Scientist: The target is a bacterial DUF4019 domain-containing protein: MKMHITKTLIATLILLAALPSGKAFAQEQQPSPAPVRDDASDPVVEKALAWLGDIDSGRYAQSWRNTSAGFQNAVTETDWEKALKSVRAPLGTLAKRQLQHCQQTSTLPGAPKGDYVVMQFATEFSRKKSAVETVTFSRESDGAWRASGYFIK

The starting minibinder is: SDFIDSIRFVLYWLRRWREVIVNDDDDDDDDDDDKNELIMMKILIKSGKRKVNKELKKVKKKGKDSEEEEELKEIRRMLDAMEEAVDIALKELS

Co-folded model of the target and the binder:
Amino acid sequence: MKMHITKTLIATLILLAALPSGKAFAQEQQPSPAPVRDDASDPVVEKALAWLGDIDSGRYAQSWRNTSAGFQNAVTETDWEKALKSVRAPLGTLAKRQLQHCQQTSTLPGAPKGDYVVMQFATEFSRKKSAVETVTFSRESDGAWRASGYFIK
Amino acid sequence: SDFIDSIRFVLYWLRRWREVIVNDDDDDDDDDDDKNELIMMKILIKSGKRKVNKELKKVKKKGKDSEEEEELKEIRRMLDAMEEAVDIALKELS
Repeated sequence: MKMHITKTLIATLILLAALPSGKAFAQEQQPSPAPVRDDASDPVVEKALAWLGDIDSGRYAQSWRNTSAGFQNAVTETDWEKALKSVRAPLGTLAKRQLQHCQQTSTLPGAPKGDYVVMQFATEFSRKKSAVETVTFSRESDGAWRASGYFIK
Repeated sequence: SDFIDSIRFVLYWLRRWREVIVNDDDDDDDDDDDKNELIMMKILIKSGKRKVNKELKKVKKKGKDSEEEEELKEIRRMLDAMEEAVDIALKELS
């Protein structure tokens, strides 16, 4: 279809993640989230890289087990495995991955209030020179950060 | 409810991806990548629909014509619409 669609989606996600948008849902203000965290040593980024490592290794079922309860409520392990295989297996092996953007926010449009970190990685695979992975982690009630969204284009 | 919050978050991700799919278009050689991404979306949409249908059965079994039932039906309509859009895009690429 179009490479410009992918770039537009990525730009839109970055813009949404940066907006102070908490007022639409509960008319409850939250303090502005912490500044954007673009540091690969950030604990949530380290968790995301480990989670992506499971996906890179073809351990798709394992990656599902490390998603949020909300994600698991909505998507079965079997369907997740099929979905990731369809999009990741053709790309081959990981060559390079670099964090491009990391934004913490308390709101995402159409989603419940919470604590979210939206990350974008520029990623190269043996069969695809340029891909962008968008990964969302959310903080669950037990305090743990778990994967709750994934795009690749 | 916890389930409704969960499924609304997944809808957020699917809605963002749909926006990419429905936008027109340059000529370009990435059709295989686009197809695989659409297949991923379709699998996730169908998974969500099965979960919503299972939850609808639970809500109806309680014998309530509740706000929860109506919200689940709205979510199902949104998933149906997204699946149709994905199917159209897949047909365009095939």

Colleague: None of these binders has been made or assayed; their structures and binding outcomes are all predictions.

Scientist: What does the binder variant D24->E/K51->Y do?

Colleague: Binder D24, in a loop, has no steady partner, while K51 in helix 2 rests against target N73 and A74. Predicted binding is greatly reduced, and the variant has no reliable placement. Tyrosine may be too bulky there, though either mutation could be responsible.

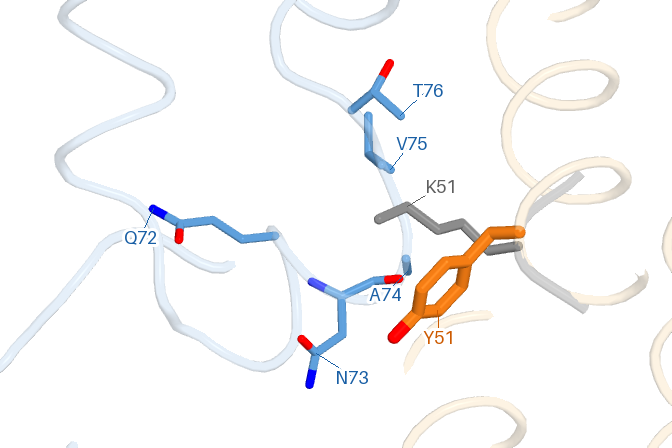
K51->Y overlaid on the earlier pose near target N73 and A74, with the old side chain gray, the new one orange and target residues blue. The close-ups each come from a single predicted structure, whose polar contacts are dashed; the description keeps to bonds found in a majority of the models.

Scientist: And D5->W/D26->F?

Colleague: Binder D5 in helix 1 touches target P112, and loop residue D26 hydrogen-bonds to target H4. The pair underperforms badly in silico. No convincing complex emerges, perhaps because large aromatics suit these sites less well than small polar groups.

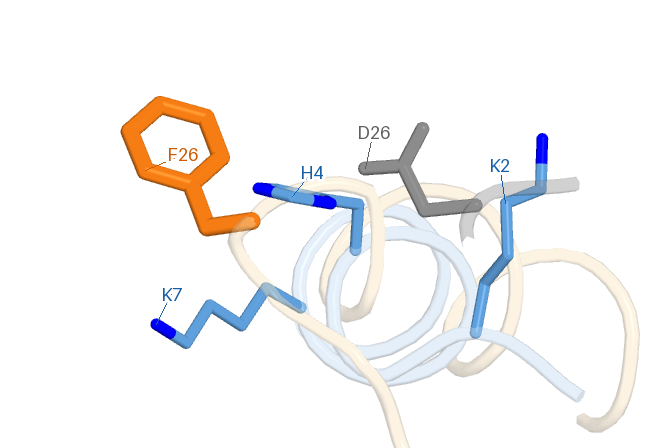
D26->F overlaid on the earlier pose beside target K2, H4 and K7.

Scientist: What about D26->N/D27->P?

Colleague: This also replaces the partner of target H4, along with a loop neighbor lacking steady contacts. It is predicted to strengthen binding greatly and becomes the running best. Binder N26 hydrogen-bonds to the target backbone at S130 and K153, binder D28 to that of S130, and binder D29 forms salt bridges with target K128 and K153. The proline has no steady partner but may stiffen the loop in a useful shape.

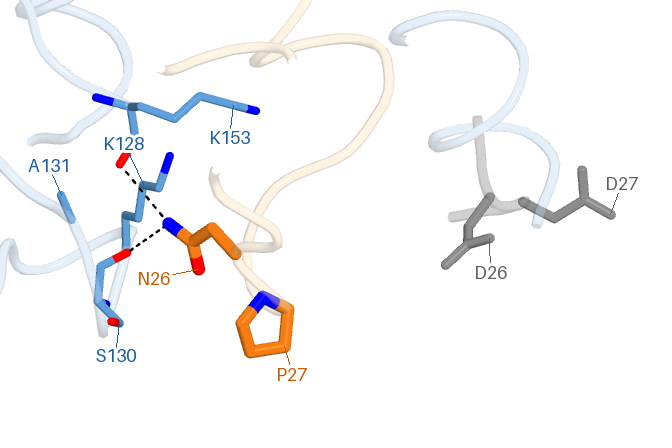
D26->N/D27->P near target K128, S130 and K153, with the old binder overlaid on the new pose.

Scientist: On that background, how does V10->N/R15->F fare?

Colleague: In helix 1, V10 sits against target A74, and R15 grazes target A18 and P20. Predicted binding falls sharply, leaving the binder's position uncertain. Asparagine may bury a polar amide against a nonpolar surface that cannot satisfy it.

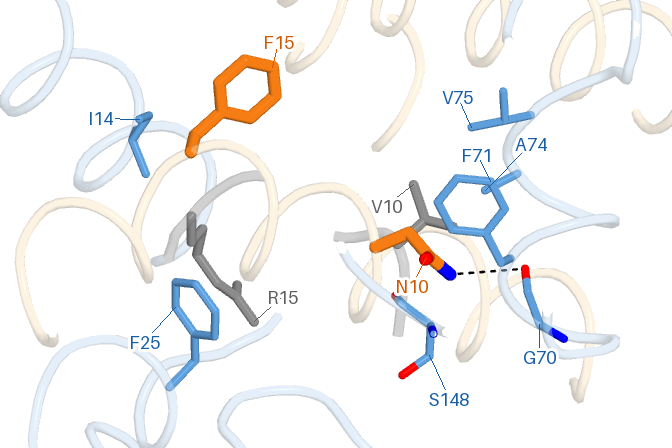
V10->N/R15->F with target residues including F25, F71, A74 and V75.

Scientist: What happens with F9->Y/E74->L?

Colleague: Binder F9 nestles among target L108, A111, Y116 and S148, while E74 in helix 3 brushes target S21 and G22. The variant is predicted to weaken binding severely. There is no trustworthy pose to inspect, but tyrosine's hydroxyl could be awkward in that largely hydrophobic patch.

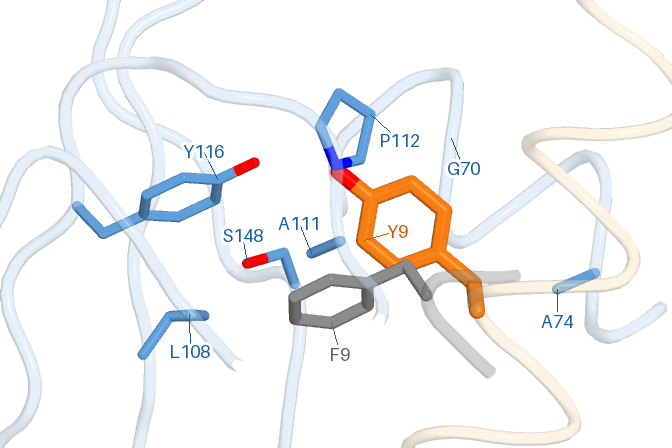
F9->Y among target L108, A111, Y116 and S148.

Scientist: And F3->Y/R15->Y, both in helix 1?

Colleague: Binder F3 leans on target N73, and R15 only skims target A18 and P20. This underperforms the running best by a wide margin in silico. Binder Y15 reaches target P109 and new hydrogen bonds appear elsewhere, but Y3 has no steady contact. Binder V10 and L44 lose target A74 and W80 respectively, and binder W13 loses its hydrogen bond to target Y150. Those losses plausibly outweigh the gains.

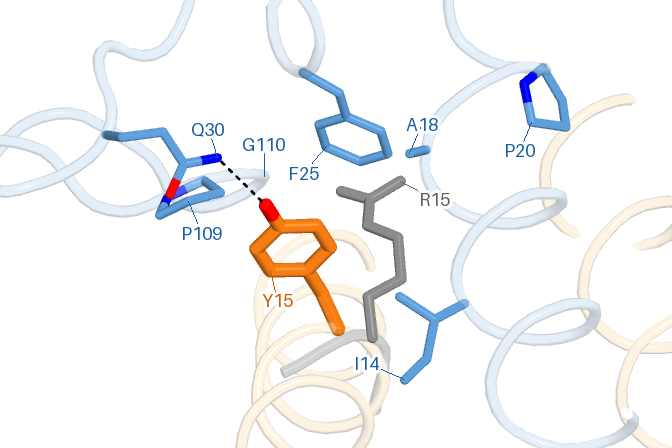
R15->Y near target A18, P20 and P109.

Scientist: What comes of D28->A/I43->K/R50->F?

Colleague: Binder D28 bonds to the backbone of target S130. In helix 2, I43 lies against target D79, K82 and A83, and R50 pairs with that same aspartate. Predicted binding is much reduced, with no dependable arrangement. Removing two polar links while putting lysine beside a target lysine could all contribute.

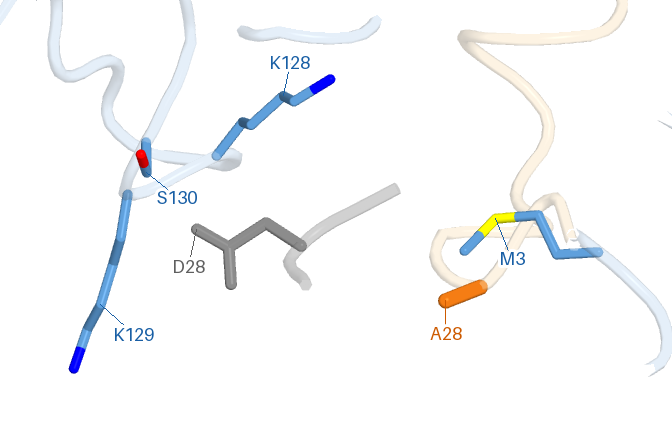
D28->A overlaid on the earlier pose near target K128, K129 and S130.

Scientist: How about R16->L/I21->S/M40->F?

Colleague: Binder R16 lies on target F151, I21 hardly reaches target K153, and M40 in helix 2 covers target W80, A83, L84 and V87. Predicted binding is essentially unchanged, so the running best stays. The pose shifts: binder F40 keeps those partners except L84, while binder L16 and V20 are off target F151. The patch under position 40 seems to tolerate another large hydrophobic residue.

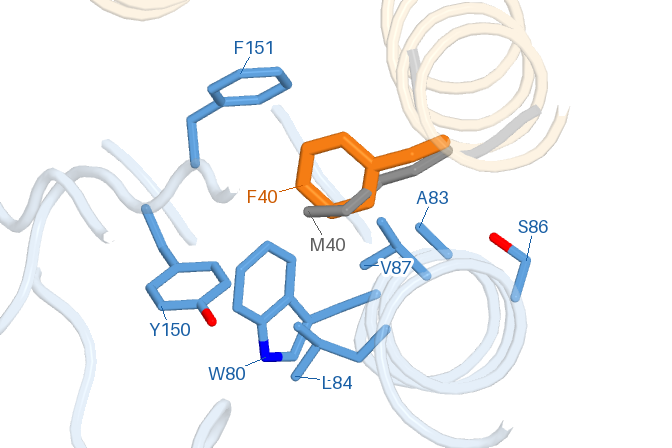
M40->F beside target W80, A83, L84 and V87.

Scientist: What does V22->D/L44->R do?

Colleague: Binder V22 in helix 1 touches target A11, and L44 in helix 2 fits against target V75, W80 and A83. The pair is predicted to weaken binding greatly and cannot be placed with confidence. Both mutations put charges against nonpolar surfaces, where shedding water is probably costly.

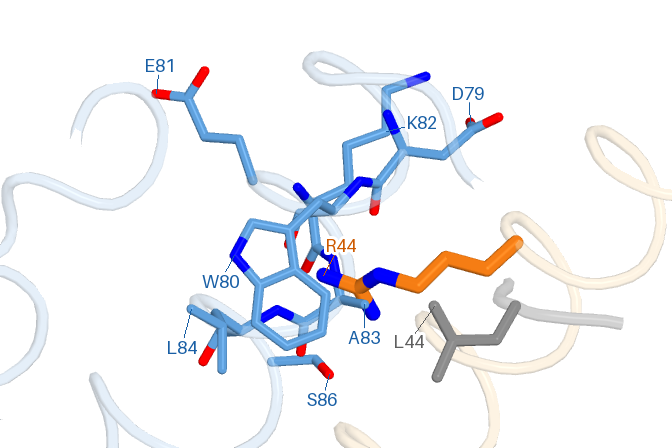
L44->R overlaid on the earlier pose near target D79, W80 and A83.

Scientist: And V22->I/A89->V?

Colleague: Binder V22 again starts on target A11, and A89 in helix 3 meets target I10. The variant performs about equally in silico and is not kept. Binder I22 spans target I10, A11 and I14, while V89 stays on target I10. Slightly larger hydrophobic groups apparently fit without adding much.

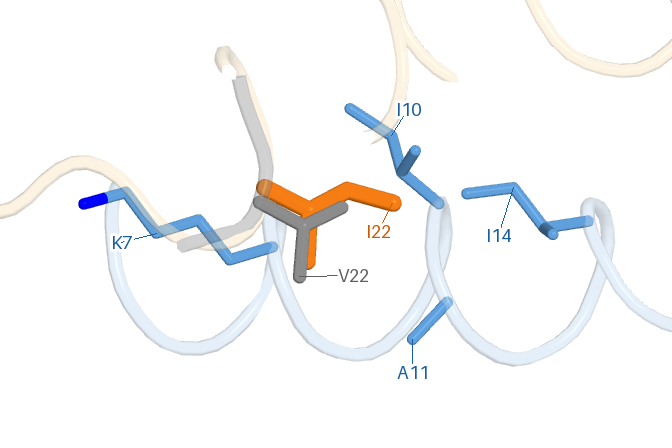
V22->I near target I10, A11 and I14.

Scientist: What is the effect of W13->I/D29->S?

Colleague: Binder W13 in helix 1 lies across target strand residues G149, Y150 and F151, hydrogen-bonding to the Y150 backbone. Loop residue D29 pairs with target K128 and K153. Predicted binding is improved, making this the running best. Binder I13 retains only target G149, and S29 hydrogen-bonds to target K128. Meanwhile binder F9 regains target P112, and binder D24 forms a salt bridge with target K153. Smaller residues may let their neighbors settle better, though neither mutation can be credited alone.

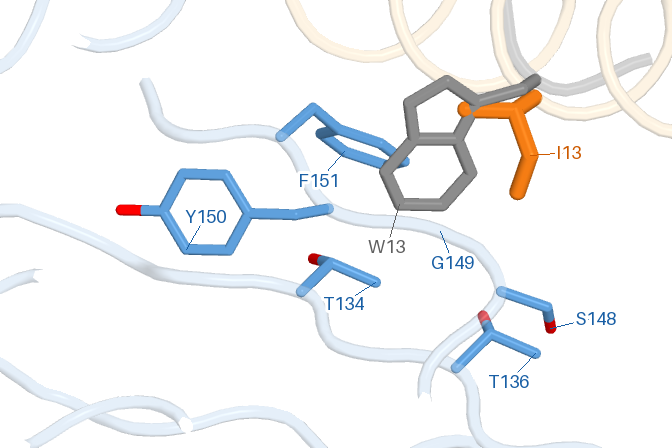
W13->I beside target G149, Y150 and F151.

Scientist: From there, what about F9->L/A85->E/E92->Q?

Colleague: Binder F9 now contacts target L108, A111, P112, Y116, T136 and S148. In helix 3, A85 touches target L13, and E92 touches target L9. The variant outperforms the running best in silico and replaces it. Binder L9 keeps only target Y116, E85 has no steady partner, and Q92 grazes target I5. However, binder V10 gains target F71 and V75, and binder I13 gains target T136. Helix 1 may seat more snugly, even though the mutated residues themselves touch less.

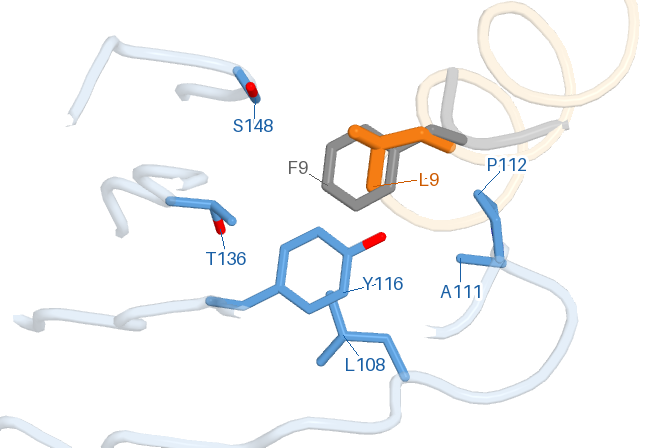
F9->L among target L108, P112, Y116 and T136.

Scientist: How does R18->Y/D34->W/E85->T compare?

Colleague: Binder R18 and E85 lack steady partners, while D34 in helix 2 forms a salt bridge with target K153. Predicted binding is reduced. All three new residues face the target's N-terminal segment: the tyrosine meets its I10 and I14, the tryptophan its M3, T6, K7 and I10, and the threonine just brushes it. Target K153 loses its links to binder positions 26, 34 and 37, which may matter more than the added packing.

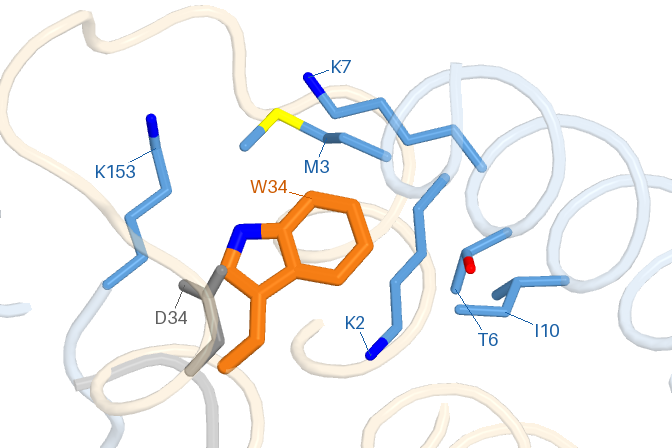
D34->W with target M3, T6, K7, I10 and K153.

Scientist: And S6->N/N36->L?

Colleague: Binder S6 in helix 1 sits against target G70, and N36 in helix 2 against target S86. This underperforms heavily in silico, with no well-defined complex. Helices can approach closely at glycine, so asparagine may crowd that spot, although leucine beside a polar serine could also be unfavorable.

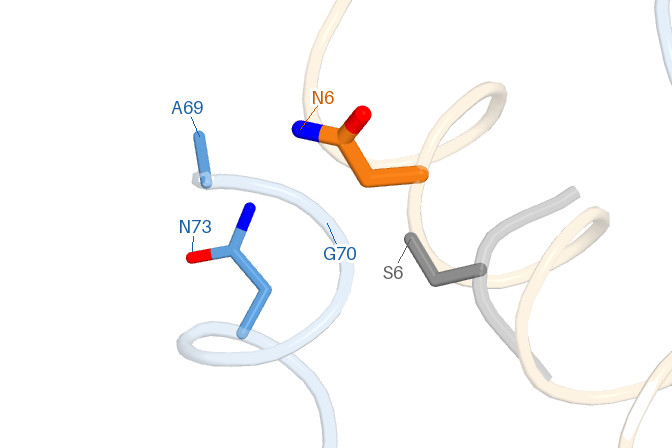
S6->N near target A69, G70 and N73.

Scientist: What happens with E37->A/G48->S?

Colleague: In helix 2, E37 forms salt bridges with target K128 and K153, and G48 scarcely meets target A74. Predicted binding stays about level, and the running best stands. Binder A37 only grazes target V87, and binder N26 and D34 lose their links to target K153, but binder S48 hydrogen-bonds to the target A74 backbone. Gains at one end of the helix may offset losses at the other.

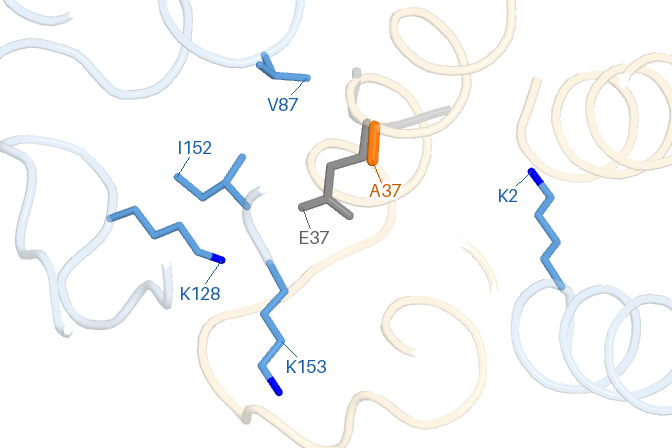
E37->A with target V87, K128 and K153.

Scientist: What about D33->V/R50->H/E85->Y?

Colleague: Binder D33 and R50 tie helix 2 to target K128 and D79 through salt bridges, while binder E85 has no steady contact. The combination is predicted to weaken binding substantially. Neither binder V33 nor H50 holds a partner, and binder N26 loses its hydrogen bonds to the target backbone. Binder Y85 reaches target I10 and I14, apparently a poor exchange for those polar links.

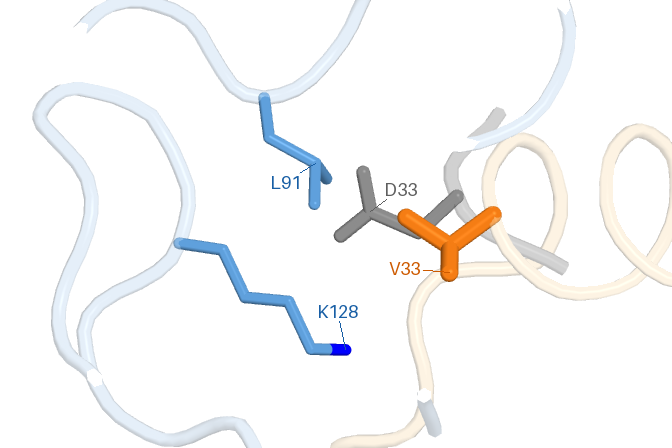
D33->V near target L91 and K128.

Scientist: And L9->R/I43->V?

Colleague: Binder L9 rests on target Y116, and binder I43 on target D79, K82 and A83. Predicted binding drops steeply, and no credible pose remains. Arginine probably suits the hydrophobic patch poorly, and the shorter valine may also lose packing.

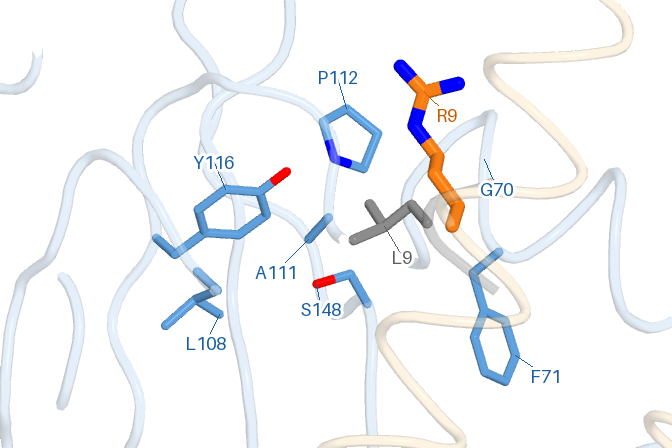
L9->R among target F71, L108, P112 and Y116.

Scientist: Which design is best overall?

Colleague: It carries F9->L/W13->I/D26->N/D27->P/D29->S/A85->E/E92->Q, far outperforms the start in silico, and has a confidently predicted interface. Its sequence is: SDFIDSIRLVLYILRRWREVIVNDDNPDSDDDDDKNELIMMKILIKSGKRKVNKELKKVKKKGKDSEEEEELKEIRRMLDAMEEEVDIALKQLS

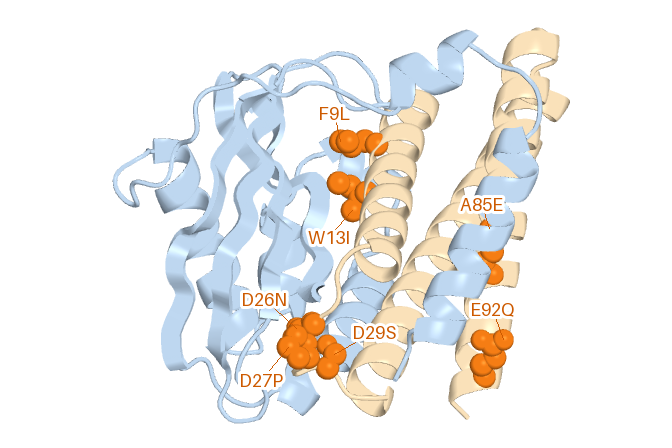
The whole final complex, with the target pale blue, the binder pale orange and side chains that differ from the start as orange spheres.

Scientist: So what does this target want from a binder?

Colleague: The predictions favor two helices with nonpolar contact faces, joined by a polar loop. Since the mutations come in groups, preferences at single positions are inferences.

On helix 1, they favor a small residue at position 6, against target G70, and medium aliphatic residues at 9, 10 and 13, against target Y116, F71, A74, V75, T136 and G149. Binder R16, W17 and V20 cover target F151. On helix 2, hydrophobic residues at 40, 43 and 44 meet the target helix around W80 and A83, while binder S47 and R50 engage target D79.

Around the loop, the predictions favor binder N26 with P27, hydrogen-bonding groups at 28 and 29, and acids at 33, 34 and 37 facing target K128 and K153, although one variant loses E37 at little apparent cost.

They disfavor polar or charged replacements at binder positions 9, 10 and 44, an aromatic at 15 or 26, and giving up the salt bridge at 50. Extra hydrophobic contact with the target's N-terminal segment brings no predicted gain, and variants that trade away links to target K128 or K153 for it fare worse.